Notes on a minibinder for a hemicentin-1-like von Willebrand factor A domain

A glycine in the middle of a target helix leaves an opening where a side chain would otherwise stand, close to the aromatic residues of a β-sheet. The site belongs to a hemicentin-1-like von Willebrand factor A domain-containing protein from Protostomia, and the binder is a helical minibinder of 78 residues. All structures and binding outcomes here are computed, with no experiment behind them.

Target sequence: SSLAFVFDTTGSMGNDLKQVREGAQKIFDAVQRRKDKAINNYVFVPFNDPGVGPAIVTTDTTYFQQVLQNVQVHGGGDCPELCLTGIKTALDRAYPNSFLYVFTDASAKDVHLLSEVLNLIQTKQCQVVVFVLTGDCNNPQDPRFMAYFEIASTSGGQVFNLQKGQVNKV

Starting binder: SRELRRAIRRARRYARNDERAQRFLDRLQRYVDENEGEDIELTDEEVDDLLEILLQLETLPNEIIARIIIVLLRARRQ

Predicted starting complex, target first:
Amino acid sequence: SSLAFVFDTTGSMGNDLKQVREGAQKIFDAVQRRKDKAINNYVFVPFNDPGVGPAIVTTDTTYFQQVLQNVQVHGGGDCPELCLTGIKTALDRAYPNSFLYVFTDASAKDVHLLSEVLNLIQTKQCQVVVFVLTGDCNNPQDPRFMAYFEIASTSGGQVFNLQKGQVNKV
Amino acid sequence: SRELRRAIRRARRYARNDERAQRFLDRLQRYVDENEGEDIELTDEEVDDLLEILLQLETLPNEIIARIIIVLLRARRQ
Repeated sequence: SSLAFVFDTTGSMGNDLKQVREGAQKIFDAVQRRKDKAINNYVFVPFNDPGVGPAIVTTDTTYFQQVLQNVQVHGGGDCPELCLTGIKTALDRAYPNSFLYVFTDASAKDVHLLSEVLNLIQTKQCQVVVFVLTGDCNNPQDPRFMAYFEIASTSGGQVFNLQKGQVNKV
Repeated sequence: SRELRRAIRRARRYARNDERAQRFLDRLQRYVDENEGEDIELTDEEVDDLLEILLQLETLPNEIIARIIIVLLRARRQ
């Protein structure tokens, strides 16, 4: 199996970047410890408005942890984002029976890819969990959020809507 | 607290025979019960302690652990 993280690196994610990096690291630690499902490699796919990737695929756990800790944001501006392209890229790189964790704060503008992504999920039998950080780009009435629910449902995963934290309130 | 309550309920299904996991979930349940109807706010120390225990609980599926991780980190940031 692979462990894959698909990160929305647009500028709007900056307010939650610390939480997302910490969350991803903790998920990595938890999955790494599991003896009943061996992880053979790691996949990281950033996505942003102008593009997706480059994908990082590695077997080096130390390097992968550095990749997760060094995630930075840039660009952005408009909602929604190229989330399905990011997910597809990760599914293409991942081994069968893999785990994908997706972090975004917006609906997907590339919903035309949905059928292809669902087919890849079924072919590769991967689980996709999507963390949607609510904030300026979060419109709960946007029907394009339904793509995330279909991806999660088909894969046996979940969509979690997470309220963006109050920045720097300590 | 609704997010945490839902996460606890889901996790108990997988941890029926894991006494350590049940004690962990009981500890989380107390936070929910003490804050019924209110947002839960945890100190940095409380979150760190809970996460350390959570990462050792092997009976919980990865998606359940991931959910609890994120809910706890959000409770710290309130």

The binder's fourth helix covers the site, with A66 against target I27 and Y101, I69 against K26 and I27, and I70 against G23, F103, F131 and L162. Charged target residues, including K18, E22, R33 and R34, line the edges. Each design is built on and compared with the reference, the best binder so far.

If P61K were made, binding to the target would probably be compromised. Binder P61 sits in the loop before helix 4 and only grazes target R34, and the lysine variant cannot be placed reliably. Proline may stiffen the entry to the helix, or a positive charge may be unwelcome near R34. The starting binder remains the reference.

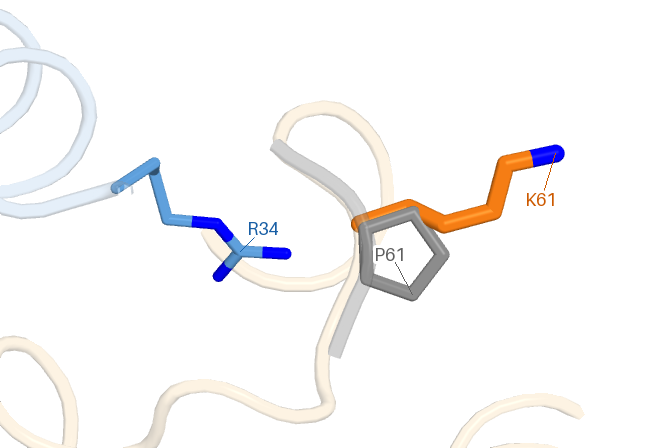
P61K overlaid on the earlier pose near target R34, with the old side chain gray, the new one orange and target residues blue. Dashes in these pictures mark polar contacts in a single prediction; only those that persist from model to model count as bonds in the text.

From what the model says, N62Q likely enhances binding by a wide margin. At the start of helix 4, binder N62 rests against target V31 and hydrogen-bonds to R34. Glutamine gives up that bond and lies against both A30 and V31. Its extra methylene may cover this nonpolar part of the target helix better. N62Q joins the reference.

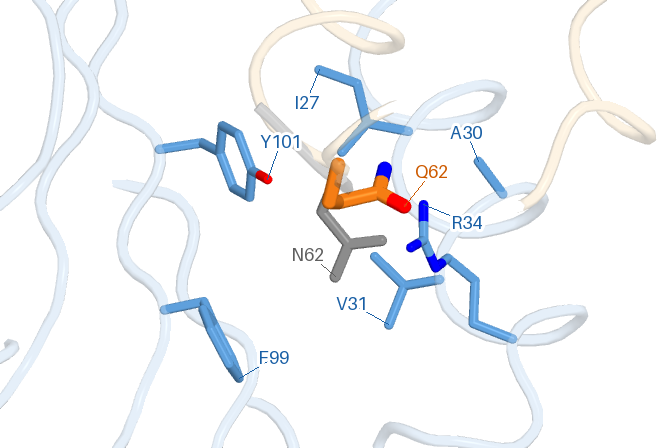
N62Q among target I27, A30, V31, R34, F99 and Y101.

Carrying R76W, the binder is predicted to be severely impaired in binding relative to the reference. Binder R76, just past helix 4, forms a salt bridge with target E22 while sitting near the like charge of K18. Tryptophan would remove both the repulsion and the bridge, and no dependable pose emerges. The bridge may matter more, and the change is dropped.

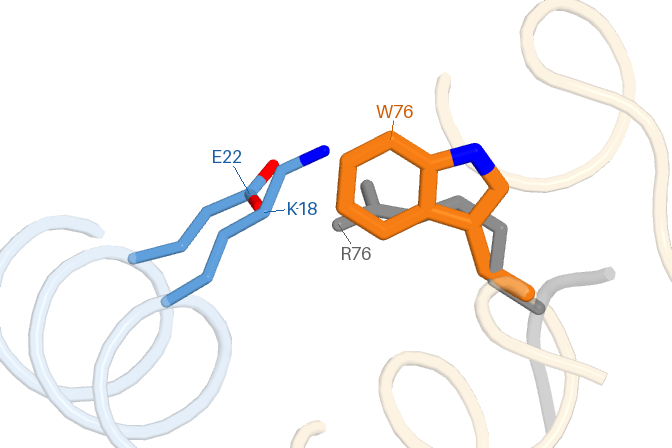
R76W overlaid on the earlier pose beside target K18 and E22.

In the presence of R76Y, modelled binding appears greatly diminished, again with an uncertain pose. Tyrosine offers a hydroxyl but no charge to pair with target E22. Together, the two aromatics suggest that a ring is a poor substitute for arginine at this charged edge. R76 stays.

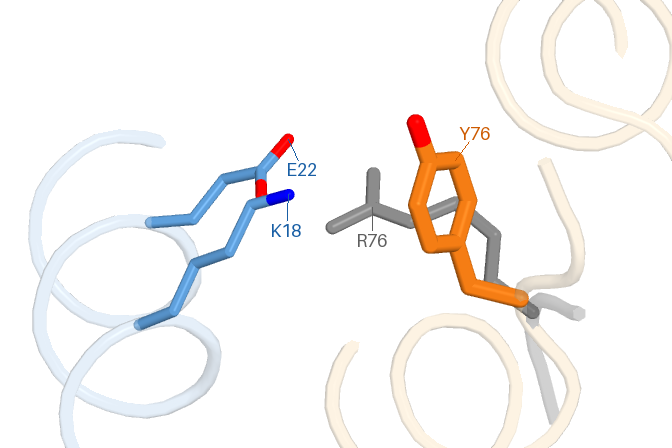
R76Y overlaid on the earlier pose beside target K18 and E22.

If E3R/Q78H were made, predicted binding would probably be badly compromised. In the reference, binder E3 on helix 1 lies against target L162, while the terminal Q78 has no lasting contact. The variant finds no convincing placement. Reversing the charge of a contacting residue is the likelier cause, but the changes are not separated. Neither is kept.

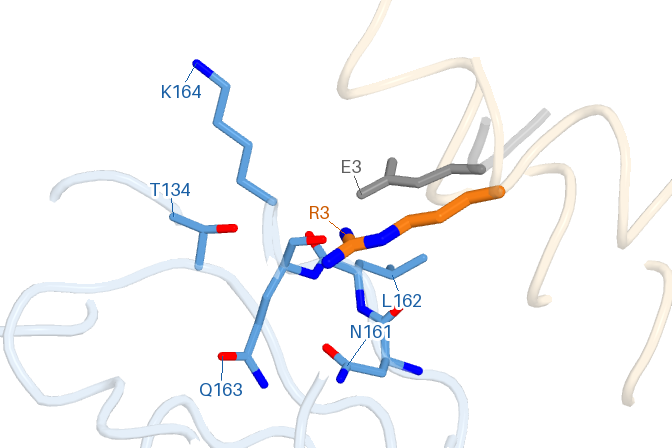
E3R overlaid on the earlier pose near target T134, N161, L162, Q163 and K164.

According to the model, L55I/I70M likely enhances binding. On binder helix 3, I55 keeps leucine's contact with target A30 and also leans on R33. M70 meets the same target residues as I70, namely G23, F103, F131 and L162, though its flexible, unbranched chain may fit them more easily. Nearby, binder R74 trades contact with target Q19 and hydrogen bonds to T134 and the L162 backbone for contact with K164 and a bond to the Q163 backbone. Neither change can be credited alone, and both enter the reference.

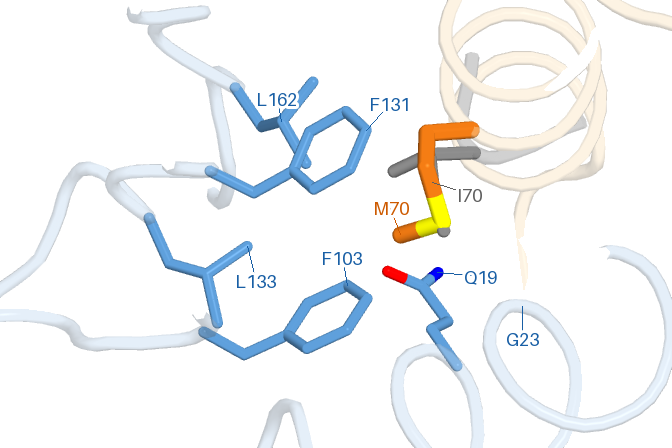
I70M among target Q19, G23, F103, F131, L133 and L162.

Carrying A66I, the binder is expected to bind far less well than the reference. The methyl of binder A66 already meets target I27, Y101 and F131, and with isoleucine the model cannot settle on a pose. A larger, β-branched side chain probably lacks room here and holds helix 4 off the surface. Alanine is retained.

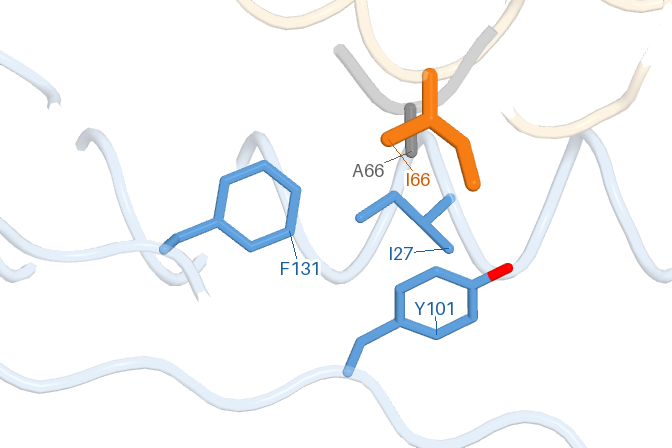
A66I with target I27, Y101 and F131.

With E63R present, computed binding appears enhanced. Early in helix 4, binder E63 hydrogen-bonds to target Q127, whereas arginine bonds to Q158 on another strand. Binder E58 also comes to rest against target R34. Both glutamines are neutral, so the benefit may come from reach and bond geometry more than from charge pairing. E63R is carried forward.

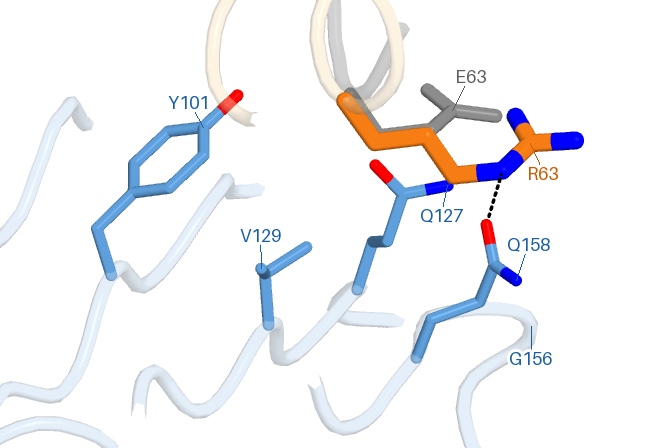
E63R with target Y101, Q127, V129, G156 and Q158.

If R67E/A75M were made, predicted binding would probably be almost untouched. On helix 4, E67 lies against target F160 as R67 does, while M75 loses alanine's faint contact with target Q166. The pose shifts: binder E3 reaches target F160 and the N161 backbone, and binder R6 bonds to Q158, but binder Q56 leaves R33 and A66 leaves F131. These gains and losses may cancel. The reference is unchanged.

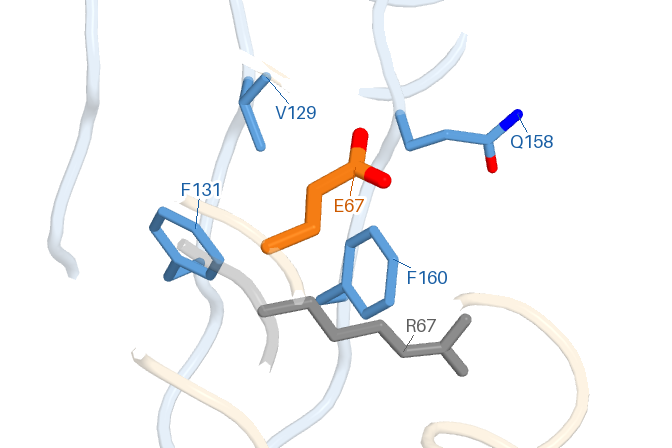
R67E with target V129, F131, Q158 and F160.

From what the model says, E3Y/I65K likely diminishes binding sharply. Binder E3 touches target L162 and Q163 and hydrogen-bonds to the Q163 backbone, while I65 on helix 4 brushes target A30 and R34. The variant has no trustworthy pose. Tyrosine may lose the backbone bond, and lysine may be repelled by R34. Both designs that replace E3 fare badly, but each carries another change, so its importance is only suggested. The pair is discarded.

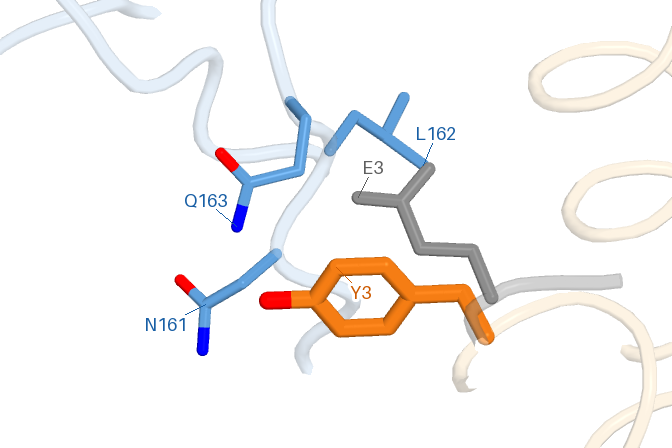
E3Y overlaid on the earlier pose near target N161, L162 and Q163.

Carrying L51E, the binder is impaired in predicted binding relative to the reference. Binder L51 on helix 3 lies along target K26, and glutamate keeps that contact and adds a salt bridge. Binder L73 gains a backbone hydrogen bond to target Q19, but Q56 and E58 come away from target R33 and R34. The new ion pair may not repay those losses and the cost of stripping water from a carboxylate. L51 stays.

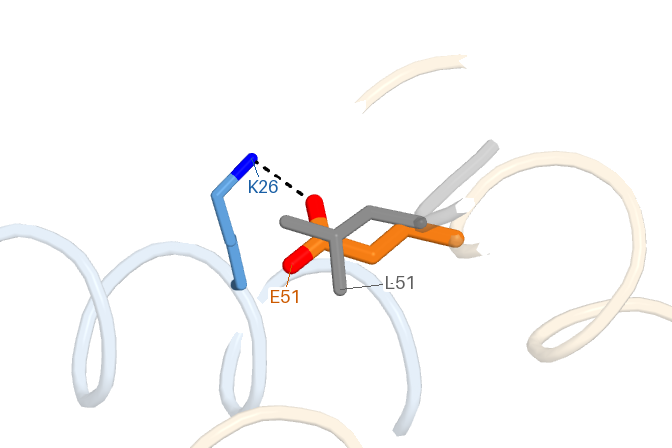
L51E beside target K26.

In the presence of I55F/R63I, modelled binding appears diminished. Binder F55 adds target K26 to its contacts with A30 and R33, and I63 exchanges the hydrogen bond to Q158 for nonpolar contact with target F99, Y101 and V129. Binder Q62 gains F99 and Y101 as well, while A66 loses target F131 and Q56 loses R33. The added packing may come at the expense of a better fit elsewhere, though either change could be responsible. Neither is adopted.

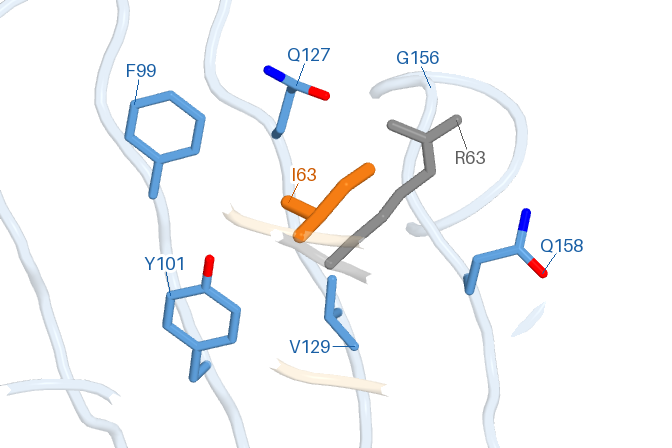
R63I among target F99, Y101, Q127, V129, G156 and Q158.

If R67G were made, binding would be expected to stay about the same. Binder R67 rests on target F160, whereas glycine only skims F131 and F160. Binder E3 picks up F160 and N161, perhaps compensating, while Q56, E58 and A66 lose contacts with the target. Together with the R67E design, this suggests that arginine is dispensable here. With no gain, the reference keeps R67.

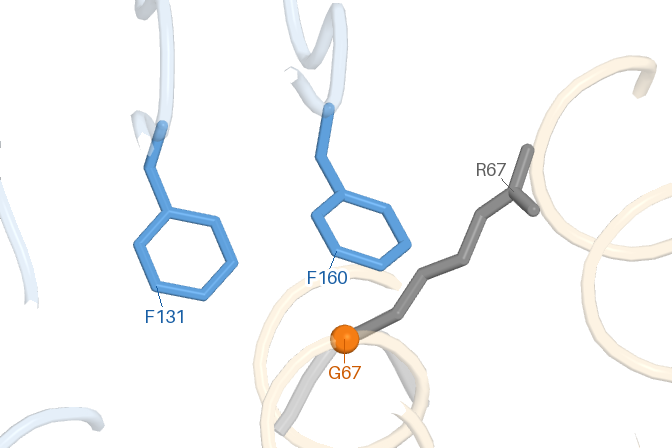
R67G beside target F131 and F160.

By the model's account, E52N/Q62S likely has little effect on binding. Binder E52 on helix 3 forms a salt bridge with target R33, while N52 merely brushes K26. Binder Q62 lies against target A30, V31 and R34, while serine makes only glancing contact with V31, R34 and Y101. Binder R74 also loses its bond to the target Q163 backbone. The contacts do not explain why these losses are tolerated, especially given the large gain from N62Q. The reference stands.

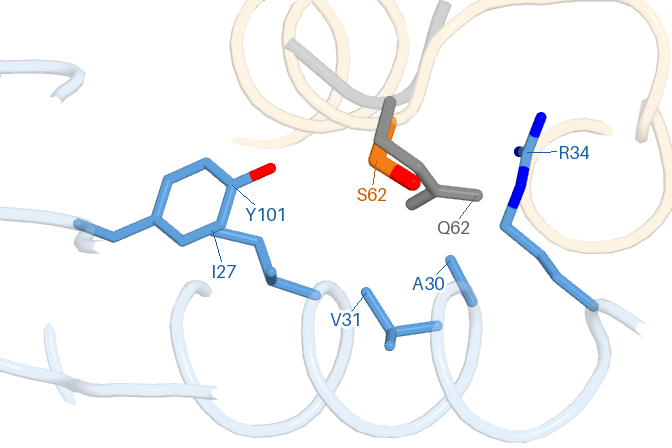
Q62S among target I27, A30, V31, R34 and Y101.

Carrying E58R/P61R, the binder is predicted to be strongly impaired in binding against the reference. Both changes lie in the loop between helices 3 and 4. Position 58 moves from target R34 to R33, and R61 loses proline's light touch on R34. The pose shifts, and binder R63 gains a bond to the target G156 backbone while R74 loses its bonds to Q19 and the Q163 backbone. Repulsion from the target's arginines or the loss of proline could contribute, and either reading also fits P61K. Both changes are dropped.

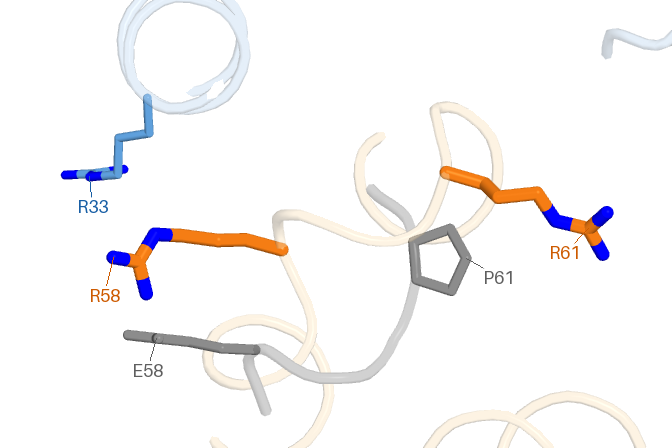
E58R/P61R near target R33, with the earlier binder overlaid on the new pose.

The best design overall carries L55I/N62Q/E63R/I70M. It has a confidently modelled interface and is predicted to bind far better than the starting binder.

Final binder: SRELRRAIRRARRYARNDERAQRFLDRLQRYVDENEGEDIELTDEEVDDLLEILIQLETLPQRIIARIIMVLLRARRQ

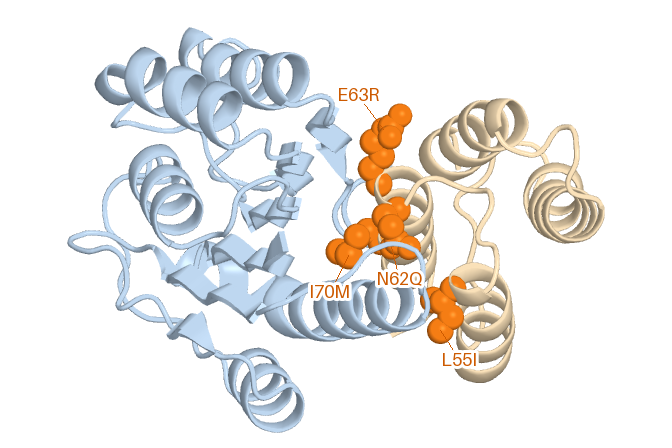
The whole final complex, with the target pale blue, the binder pale orange and side chains that differ from the start as orange spheres.

The predictions favor a helix seated closely over target G23, I27 and the aromatic sheet, with a small alanine at binder position 66 and nonpolar side chains at 69, 70 and 73. Methionine at 70 is favored together with isoleucine at 55. Glutamine at 62 does much better than asparagine, although serine is tolerated alongside E52N. Around this core, they favor arginine at 63 to reach target Q158, arginine at 76 to pair with E22, and leucine at 51 along K26. Binder E3 and R74 hold the target segment around Q163, though neither is tested alone, and position 67 is permissive.

The predictions argue against bulk at 66, aromatics at 76, glutamate at 51 and the I55F/R63I pair. They also disfavor replacing binder P61 with a positive residue in the loop that faces target R33 and R34.